# Nanobody design against a Burkholderiales STAS/SEC14 domain-containing protein

Target sequence: MNEQVWVECVGDLIVARMRGTVSAQVLQDCQERVVTLARDSGRERVLYDALEMDPPSVDLTFEQRKLDAALGGLRLRRAIVVPNSRLAYLARLAFGEGEYRVFYSDMVAAVKWLSGSLPGV

Starting nanobody, numbered sequentially along the chain: QVQLQESGGGLVQPGGSLRLSCAASGSINVILESGWYRQAPGKQREQVATISFTGTTNYADSVKGRFTISRDNAKNTVYLQMNSLKPEDTAVYYCNAQLFTPNGRLTTSWGQGTQVTVSS

Folding the sequences together gives this model.
């Protein structure tokens, strides 16, 4: 089986990992898993690991932006870890609202940033 | 490669105390969570205690108030202080860590285990 998405709780994080060329359906599945874990566990920090992800099309980045906008009242801090500046640019198109930050292959910085204090309600 | 090495197990009387240590070494970028697990003969391995990168801890109900997990990030070492030990705490204790390696892989590493025996 050629699995492209892994979503799991690790410590205080939800870690969503993507590999290869992903479809809109795979993005939707990933986002649904993230939302389900956040609701069920109360976790508020998400690490999107895109280090092995192929560059998505612009259309696909806007699909992710729609999914991200539809978080339904969840307040999630999201770190997106990407392998290069092209994916960093596309990630900034894909995430528009709320607290997020893009990191270039720097998993330590992403985890440290996620560990900071979350805004009050 | 990541190696986890447990120490501090042994034989102790009921009511006694032990402190387990788990030292992590090798190719580690960041540890997201460390934990202690145990397996008694004929039983499934169960979670005893975990500690996350923010310091959040979780304990099995059977050990709450008696066991304390802590860590020393400078040494990449996690500890389990076990007080008021009971015969039912007898098991092989394993540590694990969920971590990113320097090449960005998310992996889980396990120690080899250390025997704790609580007996008169």
């Amino acid at each position: 089986m050629n699995e492209q998405v892994w979503v799991e709780c690790v410590g205080d994080l939800i870690v969503a990992r993507m590999r290869g060329t992903v479809s809109a359906q795979v993005l939707q599945d990933c986002q649904e898993r993230v939302v389900t874990l956040a609701r069920d566990s109360g976790r508020e920090r998400v690490l999107y690991d895109a280090l092995e992800m192929d560059p998505p099309s612009v259309d696909l980045t806007f699909e992710q932006r729609k999914l991200d906008a539809a978080l339904g009242g969840l307040r999630l801090r999201r770190a997106i870890v990407v392998p290069n500046s092209r994916l960093a640019y596309l990630a900034r198109l894909a995430f528009g609202e709320g607290e997020y930050r893009v990191f270039y292959s720097d998993m330590v910085a992403a985890v440290k940033w996620l560990s900071g204090s979350l805004p009050g309600v | 490669q990541v190696q986890l090495q447990e120490s501090g197990g042994g034989l102790v009387q009921p009511g006694g105390s032990l402190r387990l240590s788990c030292a992590a070494s090798g190719s580690i970028n960041v540890i997201l969570e460390s934990g202690w697990y145990r397996q008694a003969p004929g039983k499934q391995r169960e979670q005893v205690a975990t500690i996350s990168f923010t310091g959040t801890t979780n304990y099995a109900d059977s050990v709450k108030g008696r066991f304390t997990i802590s860590r020393d990030n400078a040494k990449n070492t996690v500890y389990l202080q076990m007080n008021s030990l009971k015969p039912e705490d007898t098991a092989v204790y394993y540590c694990n860590a969920q971590l990113f390696t320097p090449n960005g892989r998310l992996t889980t590493s396990w120690g080899q285990g250390t025997q704790v025996t609580v007996s008169s």

All structures and outcomes here came from computation, and no affinity was measured.

## The CDR loops and the hydrophobic face

The mutant L32V + F100V + L106I scored far below the starting design. Originally, the binder's Leu32 lay against target Val10, Leu13 and Val111, its Phe100 against Leu47 and Met107, and its Leu106 against Arg17. The replacements were all hydrophobic but β-branched, and two were smaller. They may have filled this surface poorly, though no reliable binding mode emerged to show it.

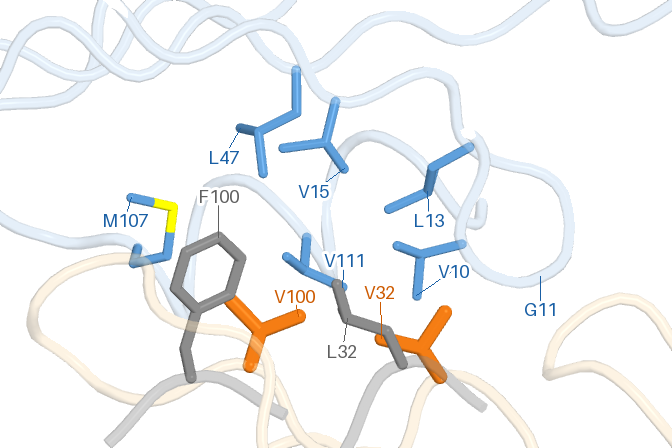
L32V and F100V near target Val10, Leu13, Leu47 and Met107, with old side chains in gray, new ones in orange and target residues in blue. Dashes in these pictures mark polar contacts in a single prediction; a bond that most other predictions lack is treated as absent in the text.

V30Q + L32T + L106Q was strongly disfavored by the calculation. Binder Val30 had touched target Val111, sharing it with Leu32. All three swaps made hydrophobic side chains polar, plausibly a poor trade beside the target's valines, and the complex could not be modelled with confidence.

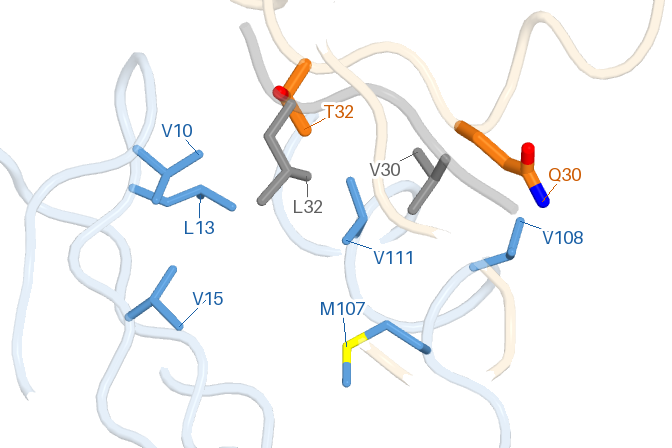
L32T and V30Q near target Val10, Leu13 and Val111.

T56S + L106I came out behind in the prediction. Binder Thr56 had hydrogen-bonded to target Asp12, which serine only grazed. Ile106 met target Val10 and Val15 instead of Arg17, while binder Phe100 gained Val111 and Leu32 lost Leu13. The missing hydrogen bond was a possible cause, but neither swap was tested alone.

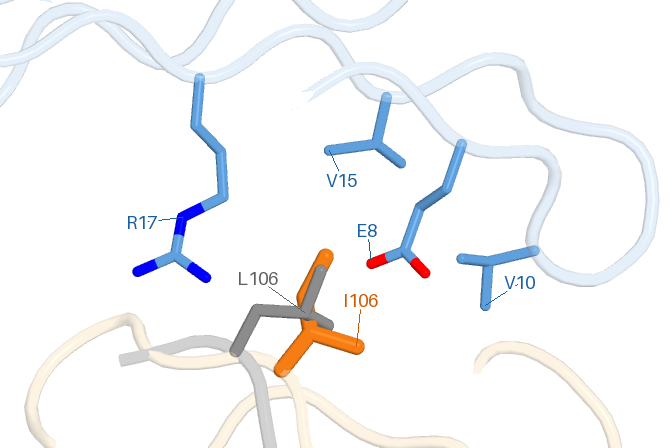
L106I beside target Val10, Val15 and Arg17.

F100I + L106V was predicted to bind much worse. The binder gave up the aromatic ring that had covered target Leu47 and Met107, and shortened the side chain beside Arg17. Its placement became uncertain, hinting that hydrophobic character alone was not enough here.

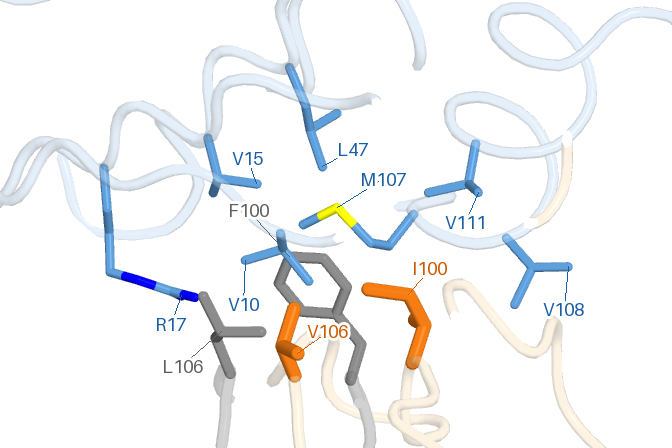
F100I and L106V near target Arg17, Leu47 and Met107.

On its own, F100P scored below the starting design. Proline kept target Met107 and picked up Val108, but lost Leu47, probably for lack of reach. Binder Arg105 also came close to the like-charged target Arg17. A new backbone hydrogen bond from binder Thr54 to Asp12, and contact between Leu106 and target Val10, evidently did not compensate.

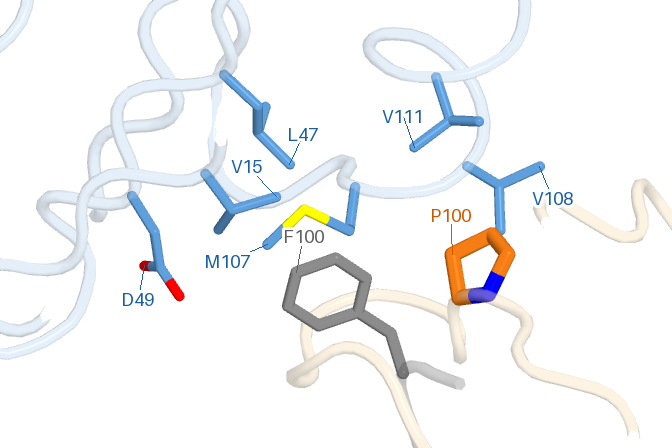
F100P near target Leu47, Met107 and Val108.

The calculation put N29F + L32E + S52G far behind. Binder Asn29 had rested on target Val108, and Ser52 had touched Gly11 and hydrogen-bonded to Asp12. The mutant added bulk, removed that hydroxyl and put a charge in Leu32's hydrophobic site. Any of these might explain why it found no dependable position.

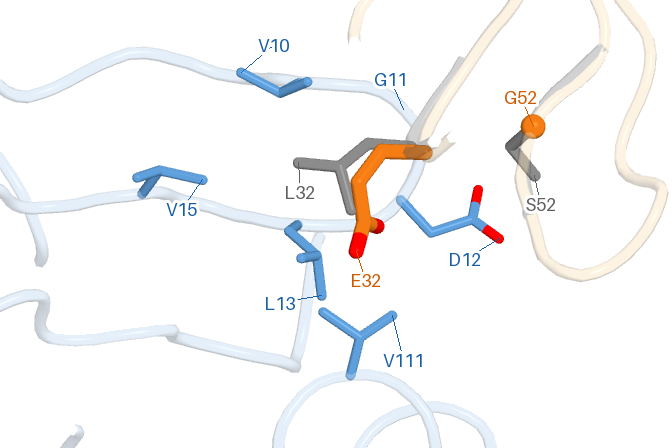
L32E and S52G, laid onto the earlier design's pose, near target Val10, Asp12, Leu13 and Val111.

## The target's loops at Asp12 and Leu51

E33I scored about level with the starting design and was not kept. Isoleucine touched target Gly11 as glutamate had, although binder Ser52 lost its own contact with Gly11. A negative charge did not seem necessary at this point.

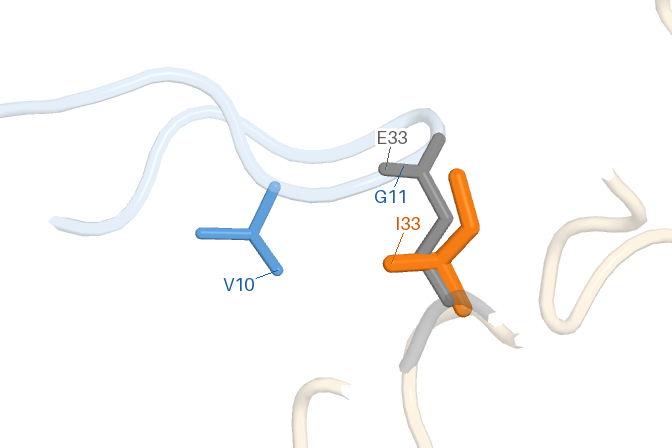
E33I beside target Val10 and Gly11.

F100M + G104Y was predicted to weaken binding sharply. Binder Gly104 had only brushed target Asp49, Leu51 and Met107. Tyrosine may have crowded that spot, or flexible methionine may have been a poor substitute for the Phe100 ring. The model was too uncertain to distinguish these.

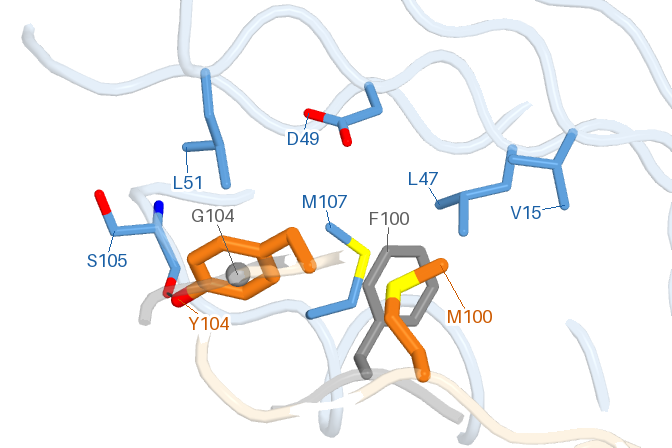
G104Y and F100M near target Leu47, Asp49, Leu51 and Met107.

G104N was favored by the calculation and became the best design so far. Asparagine settled against target Leu51 and Met107, suggesting that a modest side chain filled space glycine had left empty. Elsewhere, binder Phe53 traded the target's Asp12 and Leu13 for Lys112.

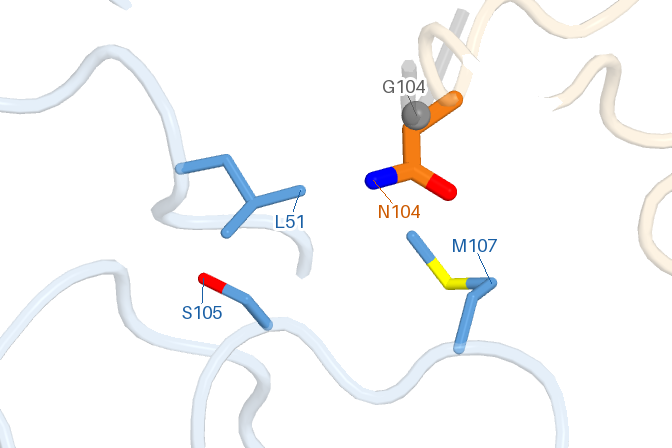
G104N beside target Leu51, Ser105 and Met107.

T54D + N104F + L106M fell far below the G104N design, with no trustworthy model of the complex. Binder Thr54 had hydrogen-bonded to target Asp12 and touched Ser115, so an aspartate there risked charge repulsion. Phenylalanine also enlarged the side chain beside target Leu51, while methionine replaced a leucine that by then made only marginal contact.

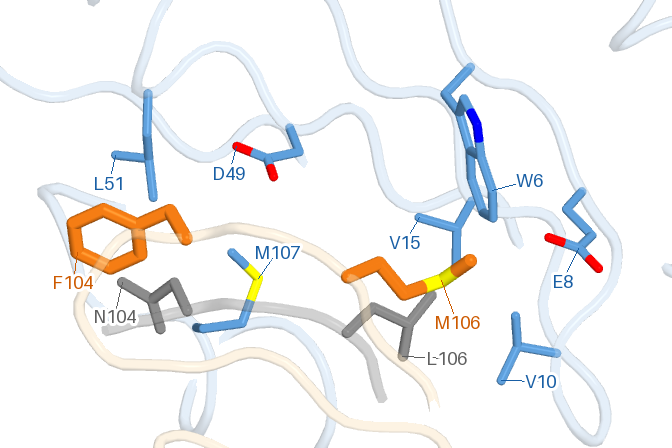
N104F and L106M near target Val10, Val15, Leu51 and Met107.

S52R was predicted to bind worse than the best design so far. Arginine kept the contact with target Gly11 and replaced serine's hydrogen bond to Asp12 with a salt bridge. However, it approached the target's positive Arg43, and binder Thr56 lost its own bond to Asp12. Those costs probably outweighed the new charge pair.

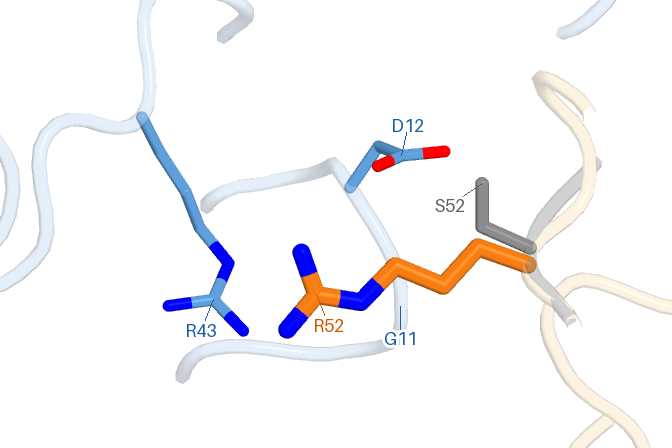
S52R near target Gly11, Asp12 and Arg43.

The mutant F53Y + N104W + L106M was heavily disfavored by the calculation and could not be placed reliably. Binder Phe53, which had lain along target Val111, Lys112 and Ser115, gained a hydroxyl, and Leu106 again became methionine. Tryptophan may have been too large beside target Leu51, though the accompanying swaps left that unproven.

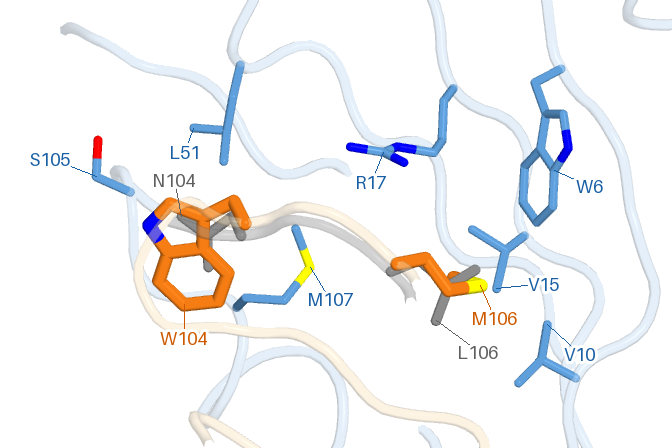
N104W and L106M near target Val15, Arg17, Leu51 and Met107.

## The target's helix and the Trp6 strand

N29L + T54S came out ahead in the prediction, and both swaps were carried forward. Leucine made firm contact with target Met107 and Val108, which asparagine had by then only skimmed. Serine preserved the hydrogen bond to Asp12 and the contact with Ser115. Binder Asn104 gained a backbone hydrogen bond to target Arg17 but left Met107, and Leu32 lost Leu13. Better cover of the helix may have helped, but neither swap could be credited alone.

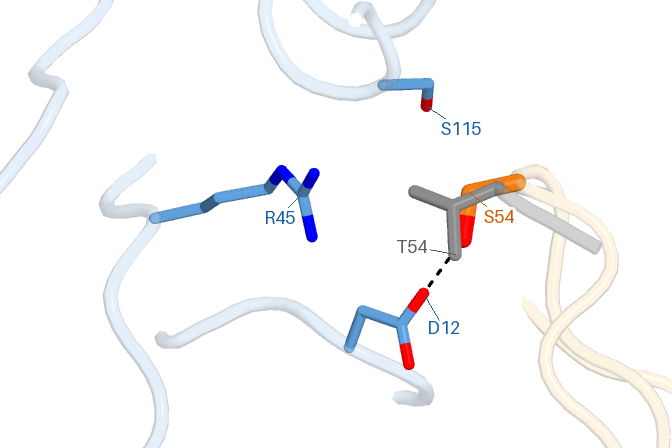
T54S beside target Asp12 and Ser115.

L29N + Q98W + P102L scored above that design and replaced it as the best design so far. Binder Gln98 had touched target Val10, and the broad tryptophan ring reached Trp6 as well. The restored Asn29 had little contact with the helix, and position 102 had no lasting contact before or after.

Elsewhere, binder Val30 gained target Val108, and Glu33 and Asn104 hydrogen-bonded to the backbones of Gly11 and Ser105, respectively. Binder Ser54 lost Ser115, and Asn104 lost its bond to Arg17. The tryptophan was a plausible source of the gain, although it was never isolated.

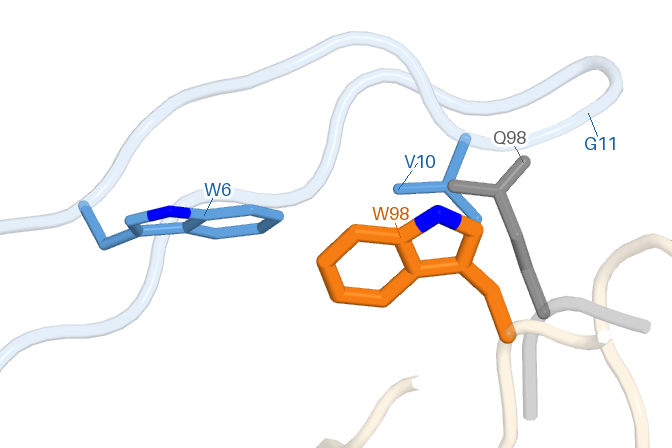
Q98W beside target Trp6, Val10 and Gly11.

L32F + S54W + F100V was predicted to bind far worse, and the nanobody shifted on the target. Binder Phe32 left target Val10 for Val108 and Lys112 while keeping Val111. Trp54 touched Ser115 but made no hydrogen bond to Asp12, and Val100 exchanged Leu47 for Val108. Binder Trp98 gained Gly11, Leu13 and Val111, but Val30 lost Val111 and Glu33 lost Gly11. The new contacts apparently could not replace the old arrangement.

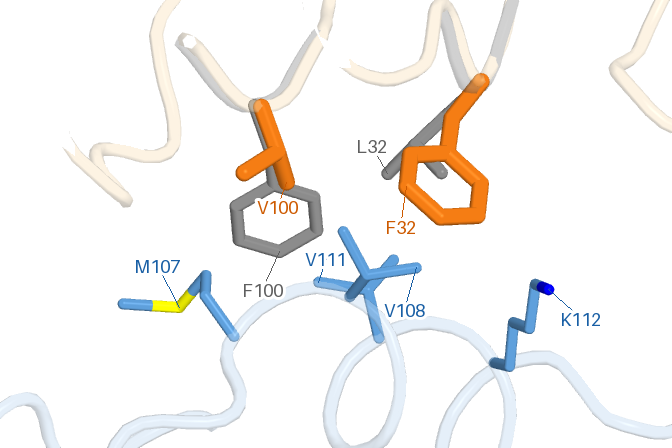
L32F and F100V, with the old binder laid onto the new pose, near target Met107, Val108, Val111 and Lys112.

The single swap F100H scored far below the best design so far. Histidine held target Met107 but lost Leu47, and binder Val30 came away from Val108. Its smaller, polar ring probably suited this hydrophobic site poorly. Proline had also lost Leu47, consistent with that contact mattering.

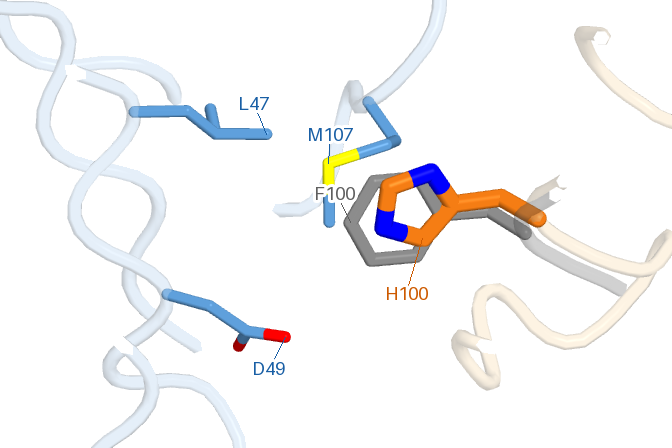
F100H near target Leu47, Asp49 and Met107.

N29L + F100S came out far behind in the prediction, without a credible binding mode. Leu29, beside the target helix, had been tolerated earlier. That pointed toward the serine, which was likely too small and polar to cover target Leu47 and Met107.

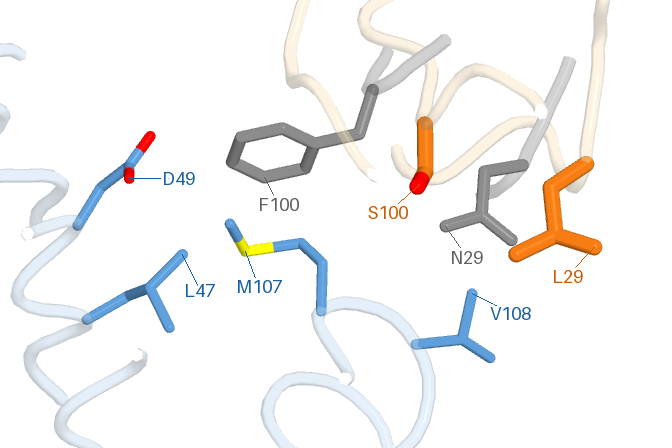
F100S and N29L near target Leu47, Met107 and Val108.

L99A left predicted binding essentially unchanged and was not adopted. Neither leucine nor alanine at this binder position touched the target consistently, so trimming the side chain presumably cost little.

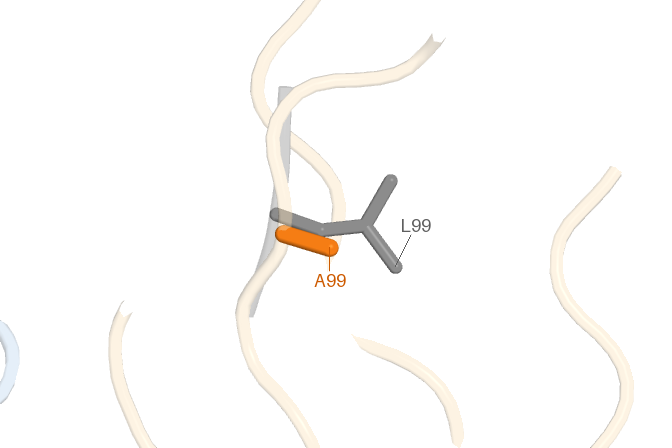
L99A, with no target residue close enough to be drawn.

## The interface as a whole

The best design overall was the L29N + Q98W + P102L mutant, which differed from the start by T54S + Q98W + P102L + G104N. It scored far above the starting design, and its interface was predicted with confidence.

Final sequence: QVQLQESGGGLVQPGGSLRLSCAASGSINVILESGWYRQAPGKQREQVATISFSGTTNYADSVKGRFTISRDNAKNTVYLQMNSLKPEDTAVYYCNAWLFTLNNRLTTSWGQGTQVTVSS

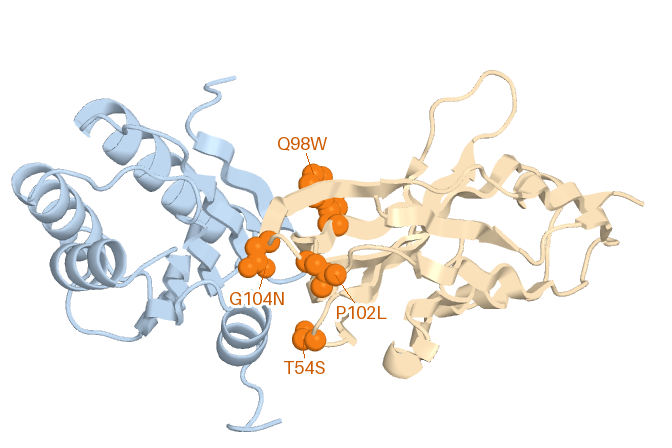
The whole final complex, with the target in pale blue, the binder in pale orange and side chains that differ from the start as orange spheres.

The predictions favored hydrophobic cover of the target's helix and neighbouring strands. Binder Phe100, on target Leu47 and Met107, was the clearest case, since every mutant that replaced it fell behind. Binder Val30, Leu32 and Phe53 clustered around target Val111, Trp98 spanned Trp6 and Val10, and Leu106 also met Trp6.

At target Asp12, the calculation favored small hydroxyl side chains, supplied by binder Ser52, Ser54 and Thr56. At the Leu51 edge, it favored the modest, polar Asn104 over glycine. Binder positions 29, 33 and 99 appeared more tolerant.

The predictions argued against a smaller or polar residue at binder position 100 and against arginine at 52, near target Arg43. With less certainty, because the swaps came in groups, they also disfavored replacing Leu32, putting an acidic or bulky residue at 54, and placing an aromatic ring at 104.